Scientist: The target is a MarR family transcriptional regulator from Methanomicrobiales: MYDLVSFVGRGGVRRRVIKGLIKPNSPTDLAKQLDIERSTVSRVILELAEKGLVECLTPDSRMGRYYRTTEIGRKVIDVIEGKGE

The starting binder is a nanobody: QVQLVESGGGLVQTGDSLRLSCAASGRTSSLGDMGWFRQAPGKERELVAAISSDGDFTYYADFAKGRFTISRDNAKNMLYLRMSSLKPEDTAVYYCAAQGSRYTTYTERNFNYWGQGTQVTVSS

Predicted structure:
């Protein structure tokens, strides 16, 4: 948990992406919403997925994949934002 | 215990519309995302559409896009699938399914509760 909190908290893009996936979203739409290059958003999504912080809702789809923050990812967000009291 | 019961299936002709309903009962406060699956004879059960617990996100399989609409009414514990422009290949048993309160991938094994299914038959 602490290592995941540090991993997300140190990365401004990581924080924005993980929060933008609390509700299901696609890399294309999220990139537009965050005004970040799609390739950067896609790379961050893969990093977060490797850590178990987000997951692909539609793994059988070759196109138009959707992702959502996992239960663990939501706890990490809560710690980062709740730490501020 | 959650029980899901589908209704609204039947025999229709190509091009017709049909609305399926699913009533949830029991400990429904723990239900999360819901979906419709279908299984044609000799085929594996496949996802048709899914909807998030708050109703704000919907997902459709490619064959369903533009023709089917999933919706839910959490106050009534109902799930719906409106199907239009029906084709013979839509012939299948349609199942209502629900996940528990966890957020998980929309694959068959991640749905905890299932109805018994309702037959939809689309003739030429």
């Amino acid at each position: 948990m602490y290592d995941l909190v540090s991993f997300v908290g140190r990365g401004g893009v990581r924080r924005r992406v993980i929060k933008g996936l609390i509700k299901p979203n696609s890399p294309t739409d999220l990139a537009k919403q965050l005004d970040i290059e799609r390739s950067t958003v896609s790379r961050v999504i893969l990093e977060l997925a490797e850590k178990g912080l987000v997951e692909c809702l539609t793994p059988d789809s070759r196109m138009g994949r959707y992702y959502r923050t996992t239960e663990i990812g939501r706890k990490v967000i809560d710690v980062i934002e709740g730490k501020g009291e | 215990q959650v029980q899901l019961v589908e209704s609204g299936g039947g025999l229709v002709q190509t091009g017709d519309s049909l609305r399926l309903s699913c009533a949830a009962s029991g400990r429904t406060s723990s239900l999360g995302d819901m979906g419709w699956f279908r299984q044609a004879p000799g085929k594996e059960r496949e996802l048709v559409a899914a909807i998030s617990s708050d109703g704000d996100f919907t997902y459709y399989a490619d064959f369903a896009k533009g023709r089917f609409t999933i919706s839910r009414d959490n106050a009534k514990n109902m799930l719906y699938l409106r199907m239009s422009s029906l084709k013979p290949e839509d012939t299948a048993v349609y199942y209502c399914a629900a996940q528990g309160s966890r957020y998980t991938t929309y694959t068959e094994r991640n749905f905890n509760y299932w109805g018994q299914g309702t037959q939809v038959t689309v003739s030429s």

Where do they meet?

Colleague: On the target's strands and loops around Leu57, Tyr66 and Arg68. The binder's CDR1 pairs Asp33 with target Arg68, CDR2 covers target Lys23, Pro24 and Tyr66, and CDR3 lies along target Leu57. Numbering is sequential along each chain. None of these binders has been made or tested, so structures and outcomes alike are computed. Each step edits the best design so far, the template.

Scientist: Which way does predicted affinity move with R102S and Y106E, both in CDR3?

Colleague: Downward, and the complex loses its well-defined pose. Binder Arg102 has no lasting contact, but Tyr106 packs on target Leu57 and shares a backbone hydrogen bond with it. Glutamate probably suits that greasy neighbour poorly, though either edit could be responsible.

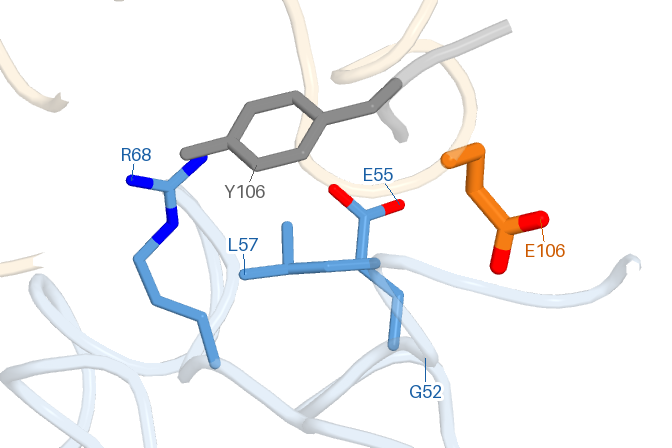
Y106E overlaid on the earlier pose near target Glu55 and Leu57, with the old side chain gray, the new orange and target residues blue. In every panel, a dashed line is a polar contact in that particular model; only those that persist from model to model count as bonds in the text.

Scientist: Before I order D33W with T105V, are they predicted to hurt binding?

Colleague: Yes, and the binder's placement becomes uncertain. Tryptophan cannot replace the salt bridge from binder Asp33 to target Arg68. Binder Thr105 rests on target Leu57 and Pro59 and hydrogen-bonds to the Cys56 backbone, and valine lacks its hydroxyl. Their effects can't be separated here.

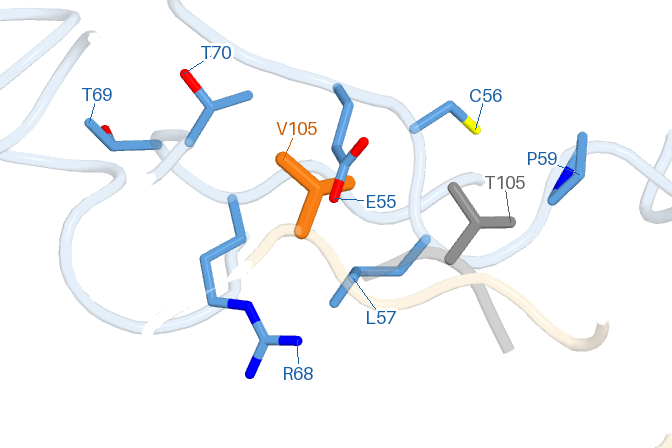
T105V overlaid on the earlier pose beside target Cys56, Leu57 and Pro59.

Scientist: Is it true that D54K with Y103W would leave binding unaffected?

Colleague: No, predicted binding drops, with no reliable pose. Binder Asp54 pairs with target Lys23, so lysine could turn attraction into repulsion. Tryptophan also adds bulk where binder Tyr103 lies against target Arg68 and Arg74.

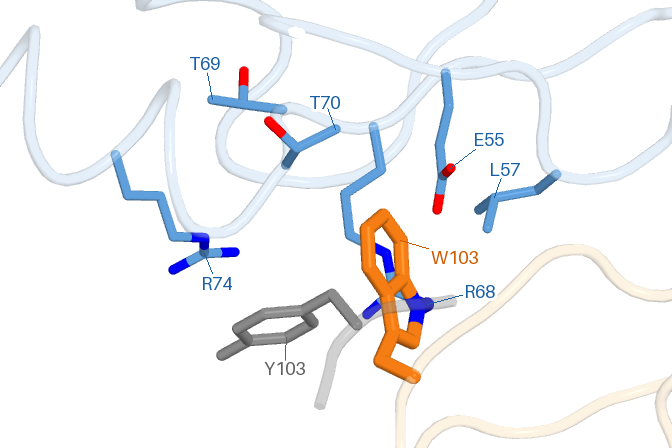
Y103W near target Arg68 and Arg74.

Scientist: How would you characterise the impact of F57I and Y59H on the bound state?

Colleague: It is predicted to be destabilised, and no clear arrangement emerges. In the template, these two CDR2 rings both meet target Tyr66, with Phe57 also touching target Pro24 and Tyr59 touching target Thr58. Smaller side chains may cover that patch less well.

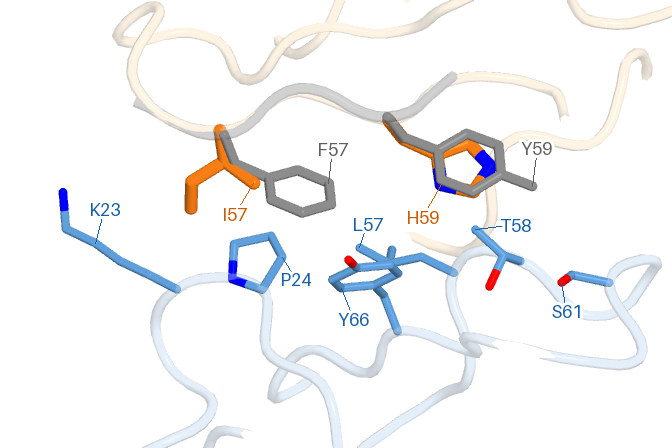
F57I and Y59H overlaid on the earlier pose by target Pro24, Thr58 and Tyr66.

Scientist: Sort Y103K into a bin: stronger binder, weaker binder or no change.

Colleague: Stronger, by prediction, so it enters the template. The contacts don't explain why. Binder Lys103 still touches target Arg68, but brings like charges together and gives up tyrosine's contact with Arg74. Binder Thr105 gains target Glu55 while losing Pro59 and its hydrogen bond to Cys56. Binder Asp56 also loses its salt bridge to target Lys23.

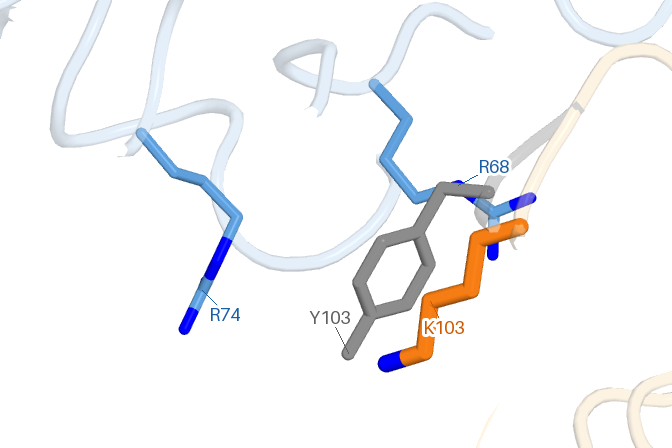
Y103K beside target Arg68 and Arg74.

Scientist: In which direction does Y59Q take the affinity?

Colleague: Sharply downward in the prediction, with no trustworthy pose. Binder Tyr59 lies across target Thr58, Ser61 and Tyr66. This template appears to depend on that broad ring, which a slim, flexible glutamine doesn't replace.

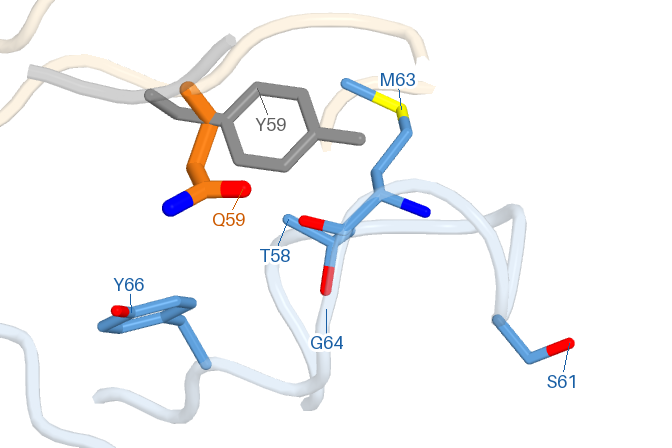
Y59Q near target Thr58, Ser61 and Tyr66.

Scientist: Would T105V with Y106W hurt binding if I put them on the order sheet?

Colleague: No, they're predicted to help, and both are kept. Binder Val105 touches target Glu55, Leu57 and Pro59, where threonine touched Glu55, Cys56 and Leu57. Binder Trp106 preserves the backbone bond and packing with target Leu57 and extends to Thr58. The salt bridge from binder Asp56 to target Lys23 returns. More nonpolar cover around target Leu57 plausibly helps, though the credit belongs to the pair.

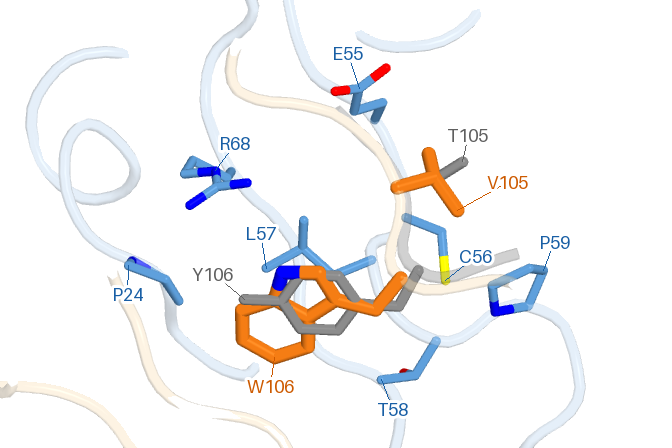
T105V and Y106W along target Leu57, Thr58 and Pro59.

Scientist: Would F57L, V105P and T107N together leave binding as it is?

Colleague: No, predicted binding falls steeply and the docking becomes unclear. The binder loses the Phe57 ring from target Pro24 and Tyr66, and changes both Val105 and Thr107, which touch target Pro59. Proline might also distort the backbone next to binder Trp106. No single edit can be blamed from this step.

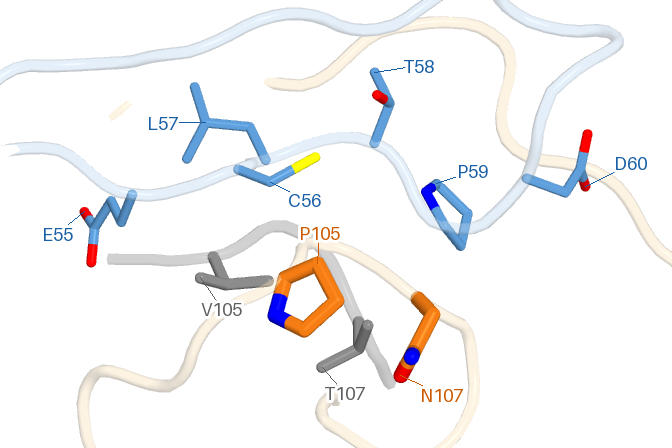
V105P and T107N near target Leu57 and Pro59.

Scientist: What does S52V, in CDR2, do to the bound state?

Colleague: It stabilises the modelled complex and joins the template. Binder Ser52 has no persistent contact, whereas valine reaches target Pro24. That small hydrophobic contact seems to outweigh losing the salt bridge between binder Asp54 and target Lys23.

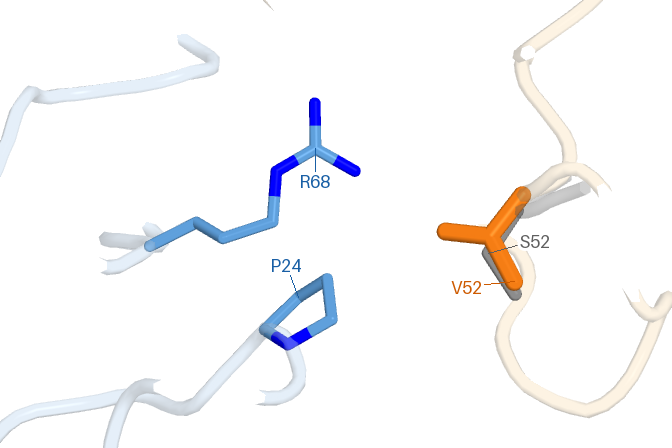
S52V with target Pro24 and Arg68.

Scientist: Stronger, weaker or no change for K103Y with V105S?

Colleague: Predicted weaker. Binder Lys103 only grazes target Glu55 and Arg68, while tyrosine meets Arg68, Thr70, Glu71 and Arg74. Binder Ser105 hydrogen-bonds to target Glu55 but loses valine's contact with Pro59. Added contacts need not mean a better design, perhaps because polar groups must shed water to make them.

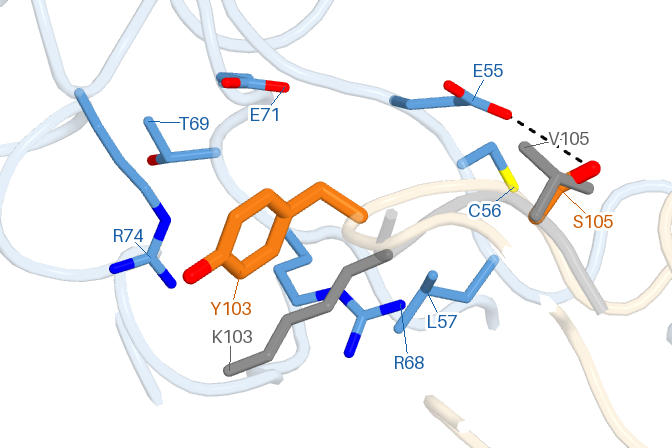
V105S and K103Y around target Glu55, Arg68 and Arg74.

Scientist: Where does affinity go with F57K, K103D and T104R?

Colleague: Far down, as modelled. Binder Lys57 leaves target Pro24 and Tyr66 for the like-charged Lys23. Binder Asp103 finds no stable partner, and Arg104 retains threonine's backbone hydrogen bond to target Arg68. Contacts shift elsewhere, including a restored salt bridge from binder Asp54 to target Lys23, but losing the ring is a plausible cost.

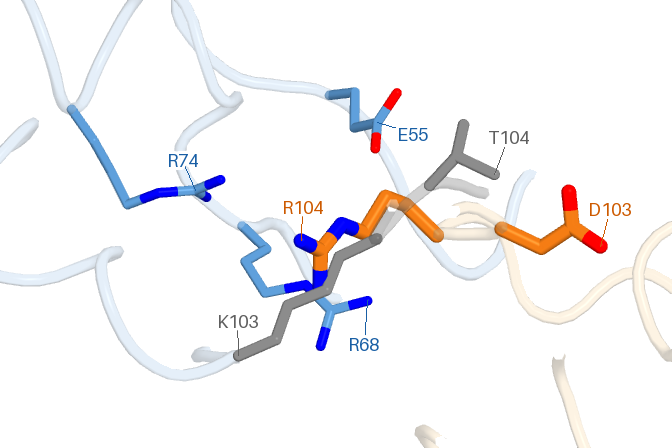
T104R and K103D near target Glu55, Arg68 and Arg74.

Scientist: Before I order F57L alone, does it hurt?

Colleague: Yes, predicted binding suffers badly, and the binder has no convincing placement. This isolates binder Phe57. Leucine is hydrophobic too, so target Pro24 and Tyr66 seem to need the flat aromatic face.

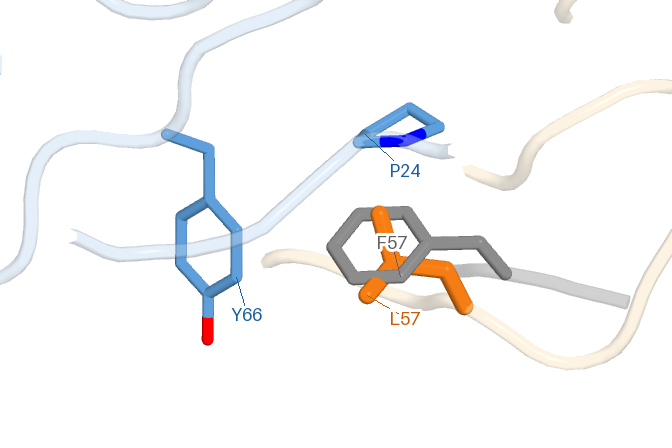
F57L beside target Pro24 and Tyr66.

Scientist: Is binding indifferent to V52Y, Y59W and V105T together?

Colleague: No, it is expected to drop a long way. Binder Tyr52 keeps target Pro24 and adds a hydrogen bond to Arg68. Binder Trp59 keeps target Thr58 and Tyr66, adding Ser61 and a bond to the Gly64 backbone. However, binder Thr105 lets go of target Pro59, and binder Asp33 and Asp56 lose their salt bridges to target Arg68 and Lys23. The larger rings may displace those charge pairs.

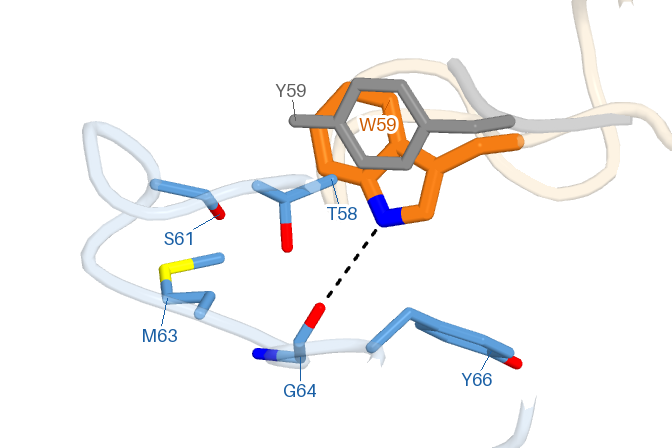
Y59W among target Thr58, Ser61, Gly64 and Tyr66.

Scientist: How does the bound state respond to L31I, Y59Q and T104S?

Colleague: It is less stable in the prediction. Binder position 31 makes no regular contact either way, and Gln59 keeps tyrosine's partners, target Thr58 and Tyr66. Binder Ser104 loses the backbone bond to target Arg68. The framework gains contacts, but binder Val52, Val105 and Thr107 lose target Pro24, Leu57 and Pro59 respectively, which suggests a looser grip by the loops.

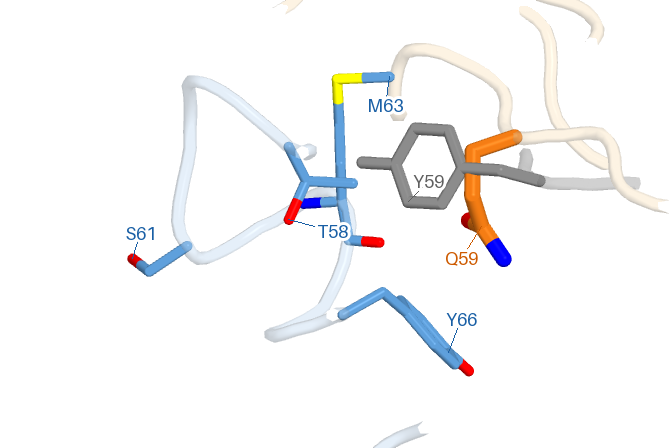
Y59Q near target Thr58, Met63 and Tyr66.

Scientist: Which bin does D54L belong in?

Colleague: No appreciable change in predicted binding, so the template stands. Binder Asp54 only brushes target Lys23 here, and leucine has no consistent contact, so there is apparently little to lose.

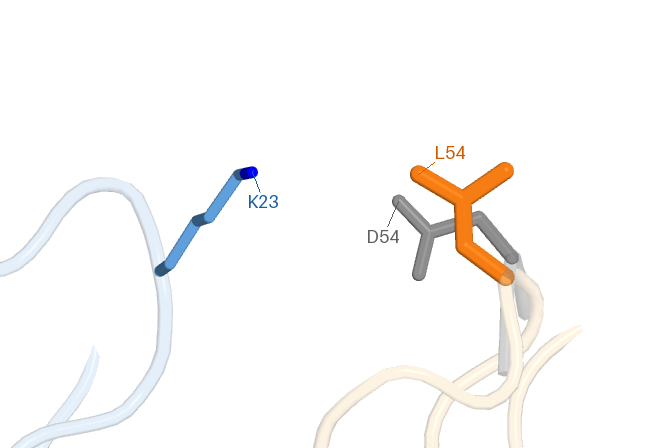
D54L near target Lys23.

Scientist: Does affinity move up or down with Y59R and Q99E?

Colleague: The prediction is down. Binder Arg59 hydrogen-bonds to target Tyr66 and touches Met63, but gives up Thr58. Binder Gln99 skims target Arg68, yet glutamate forms no salt bridge there. Binder Val52, Val105 and Thr107 shed the same contacts as before, which may outweigh new framework contacts.

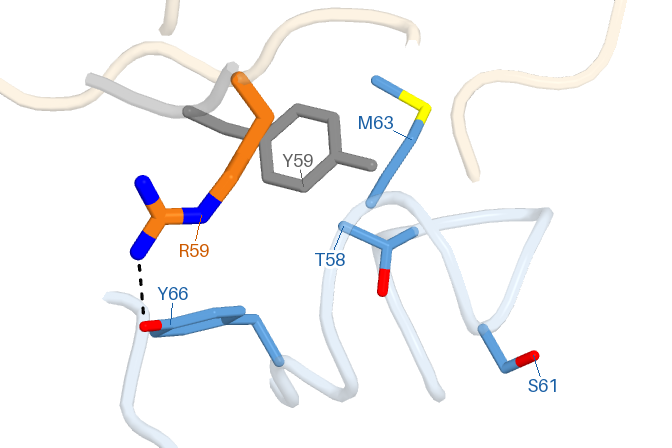
Y59R among target Thr58, Met63 and Tyr66.

Scientist: If I order T58A, Y59Q and F111Y together, will binding suffer?

Colleague: No, it's predicted to improve, and all three enter the template. Binder Gln59 holds target Thr58 and Tyr66, while binder positions 58 and 111 have no steady contact before or after. In the framework, Leu47 gains target Pro59 and Met63, and Lys65 bonds to the target Arg62 backbone. Binder Val105 loses target Leu57 and Pro59. Those framework gains also appeared in the less favorable design with L31I, Y59Q and T104S, so they don't explain the result alone. Glutamine's value evidently depends on the surrounding sequence.

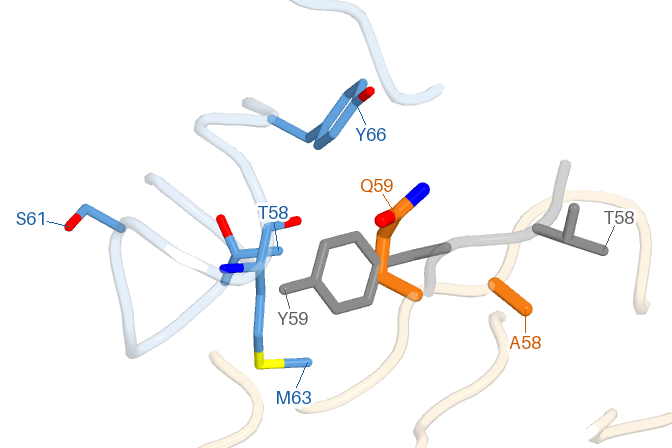
Y59Q and T58A near target Thr58, Met63 and Tyr66.

Scientist: Is it true that T104H would make no difference?

Colleague: No, computed binding weakens. Binder Thr104 now makes two hydrogen bonds, one to target Glu55 and one from its backbone to Arg68. Histidine keeps only the latter, so threonine's hydroxyl probably matters.

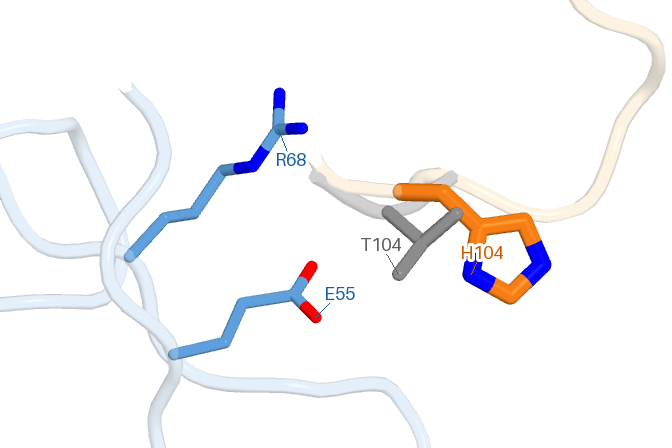
T104H beside target Glu55 and Arg68.

Scientist: How would you characterise the effect of D54L on this template?

Colleague: The bound state is predicted to be greatly destabilised. Here binder Asp54 has a salt bridge to target Lys23, and leucine offers no lasting contact. The bridge from binder Asp56 goes too, as does the backbone bond from binder Thr104 to target Arg68. An edit that was neutral earlier seems costly once the aspartate is engaged.

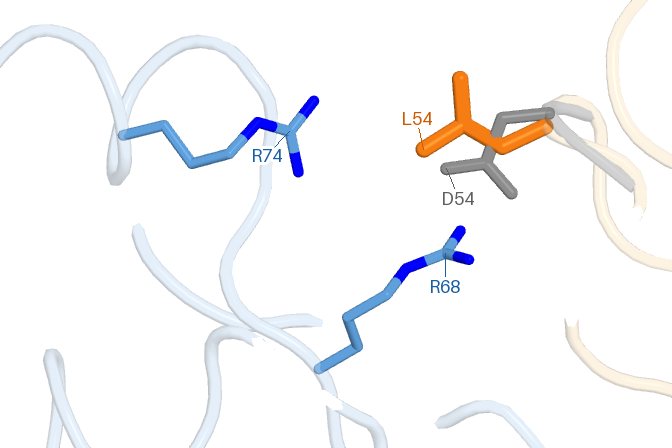
D54L with the old binder overlaid on the new pose, showing target Arg68 and Arg74.

Scientist: Which design comes out best overall?

Colleague: The one carrying S52V, T58A, Y59Q, Y103K, T105V, Y106W and F111Y. It is predicted to bind far better than the start, with a well-defined interface: QVQLVESGGGLVQTGDSLRLSCAASGRTSSLGDMGWFRQAPGKERELVAAIVSDGDFAQYADFAKGRFTISRDNAKNMLYLRMSSLKPEDTAVYYCAAQGSRKTVWTERNYNYWGQGTQVTVSS

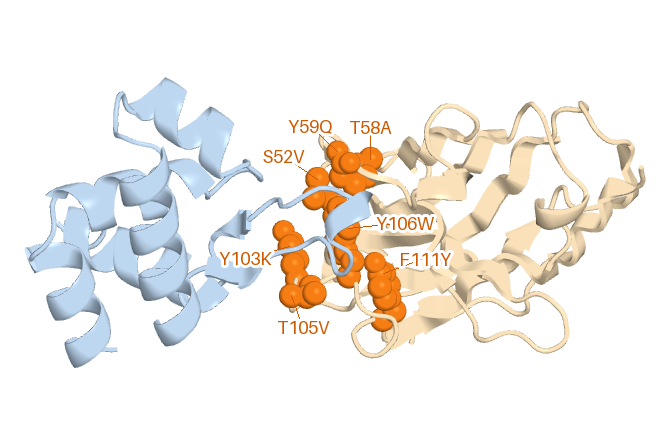
The whole final complex, target pale blue and binder pale orange, with side chains that differ from the start as orange spheres.

Scientist: So what does this target want from a binder?

Colleague: The predictions favor an aromatic ring at binder position 57, against target Pro24 and Tyr66, and acids at binder positions 33, 54 and 56, facing target Arg68 and Lys23. In CDR3 they favor Lys103 over tyrosine, Thr104 for its bonds to target Glu55 and Arg68, and Val105 paired with Trp106, which lies along target Leu57, Thr58 and Met63. Framework Leu47 and Lys65 extend the interface. Small, hydrophobic valine suits binder position 52, while Gln59 is favored only alongside Ala58 and Tyr111.

They argue against replacing binder Phe57, stripping out an engaged aspartate or enlarging Thr104, and, less directly, against crowding CDR2 with bigger rings. Extra contacts are a poor bargain when they displace those anchors.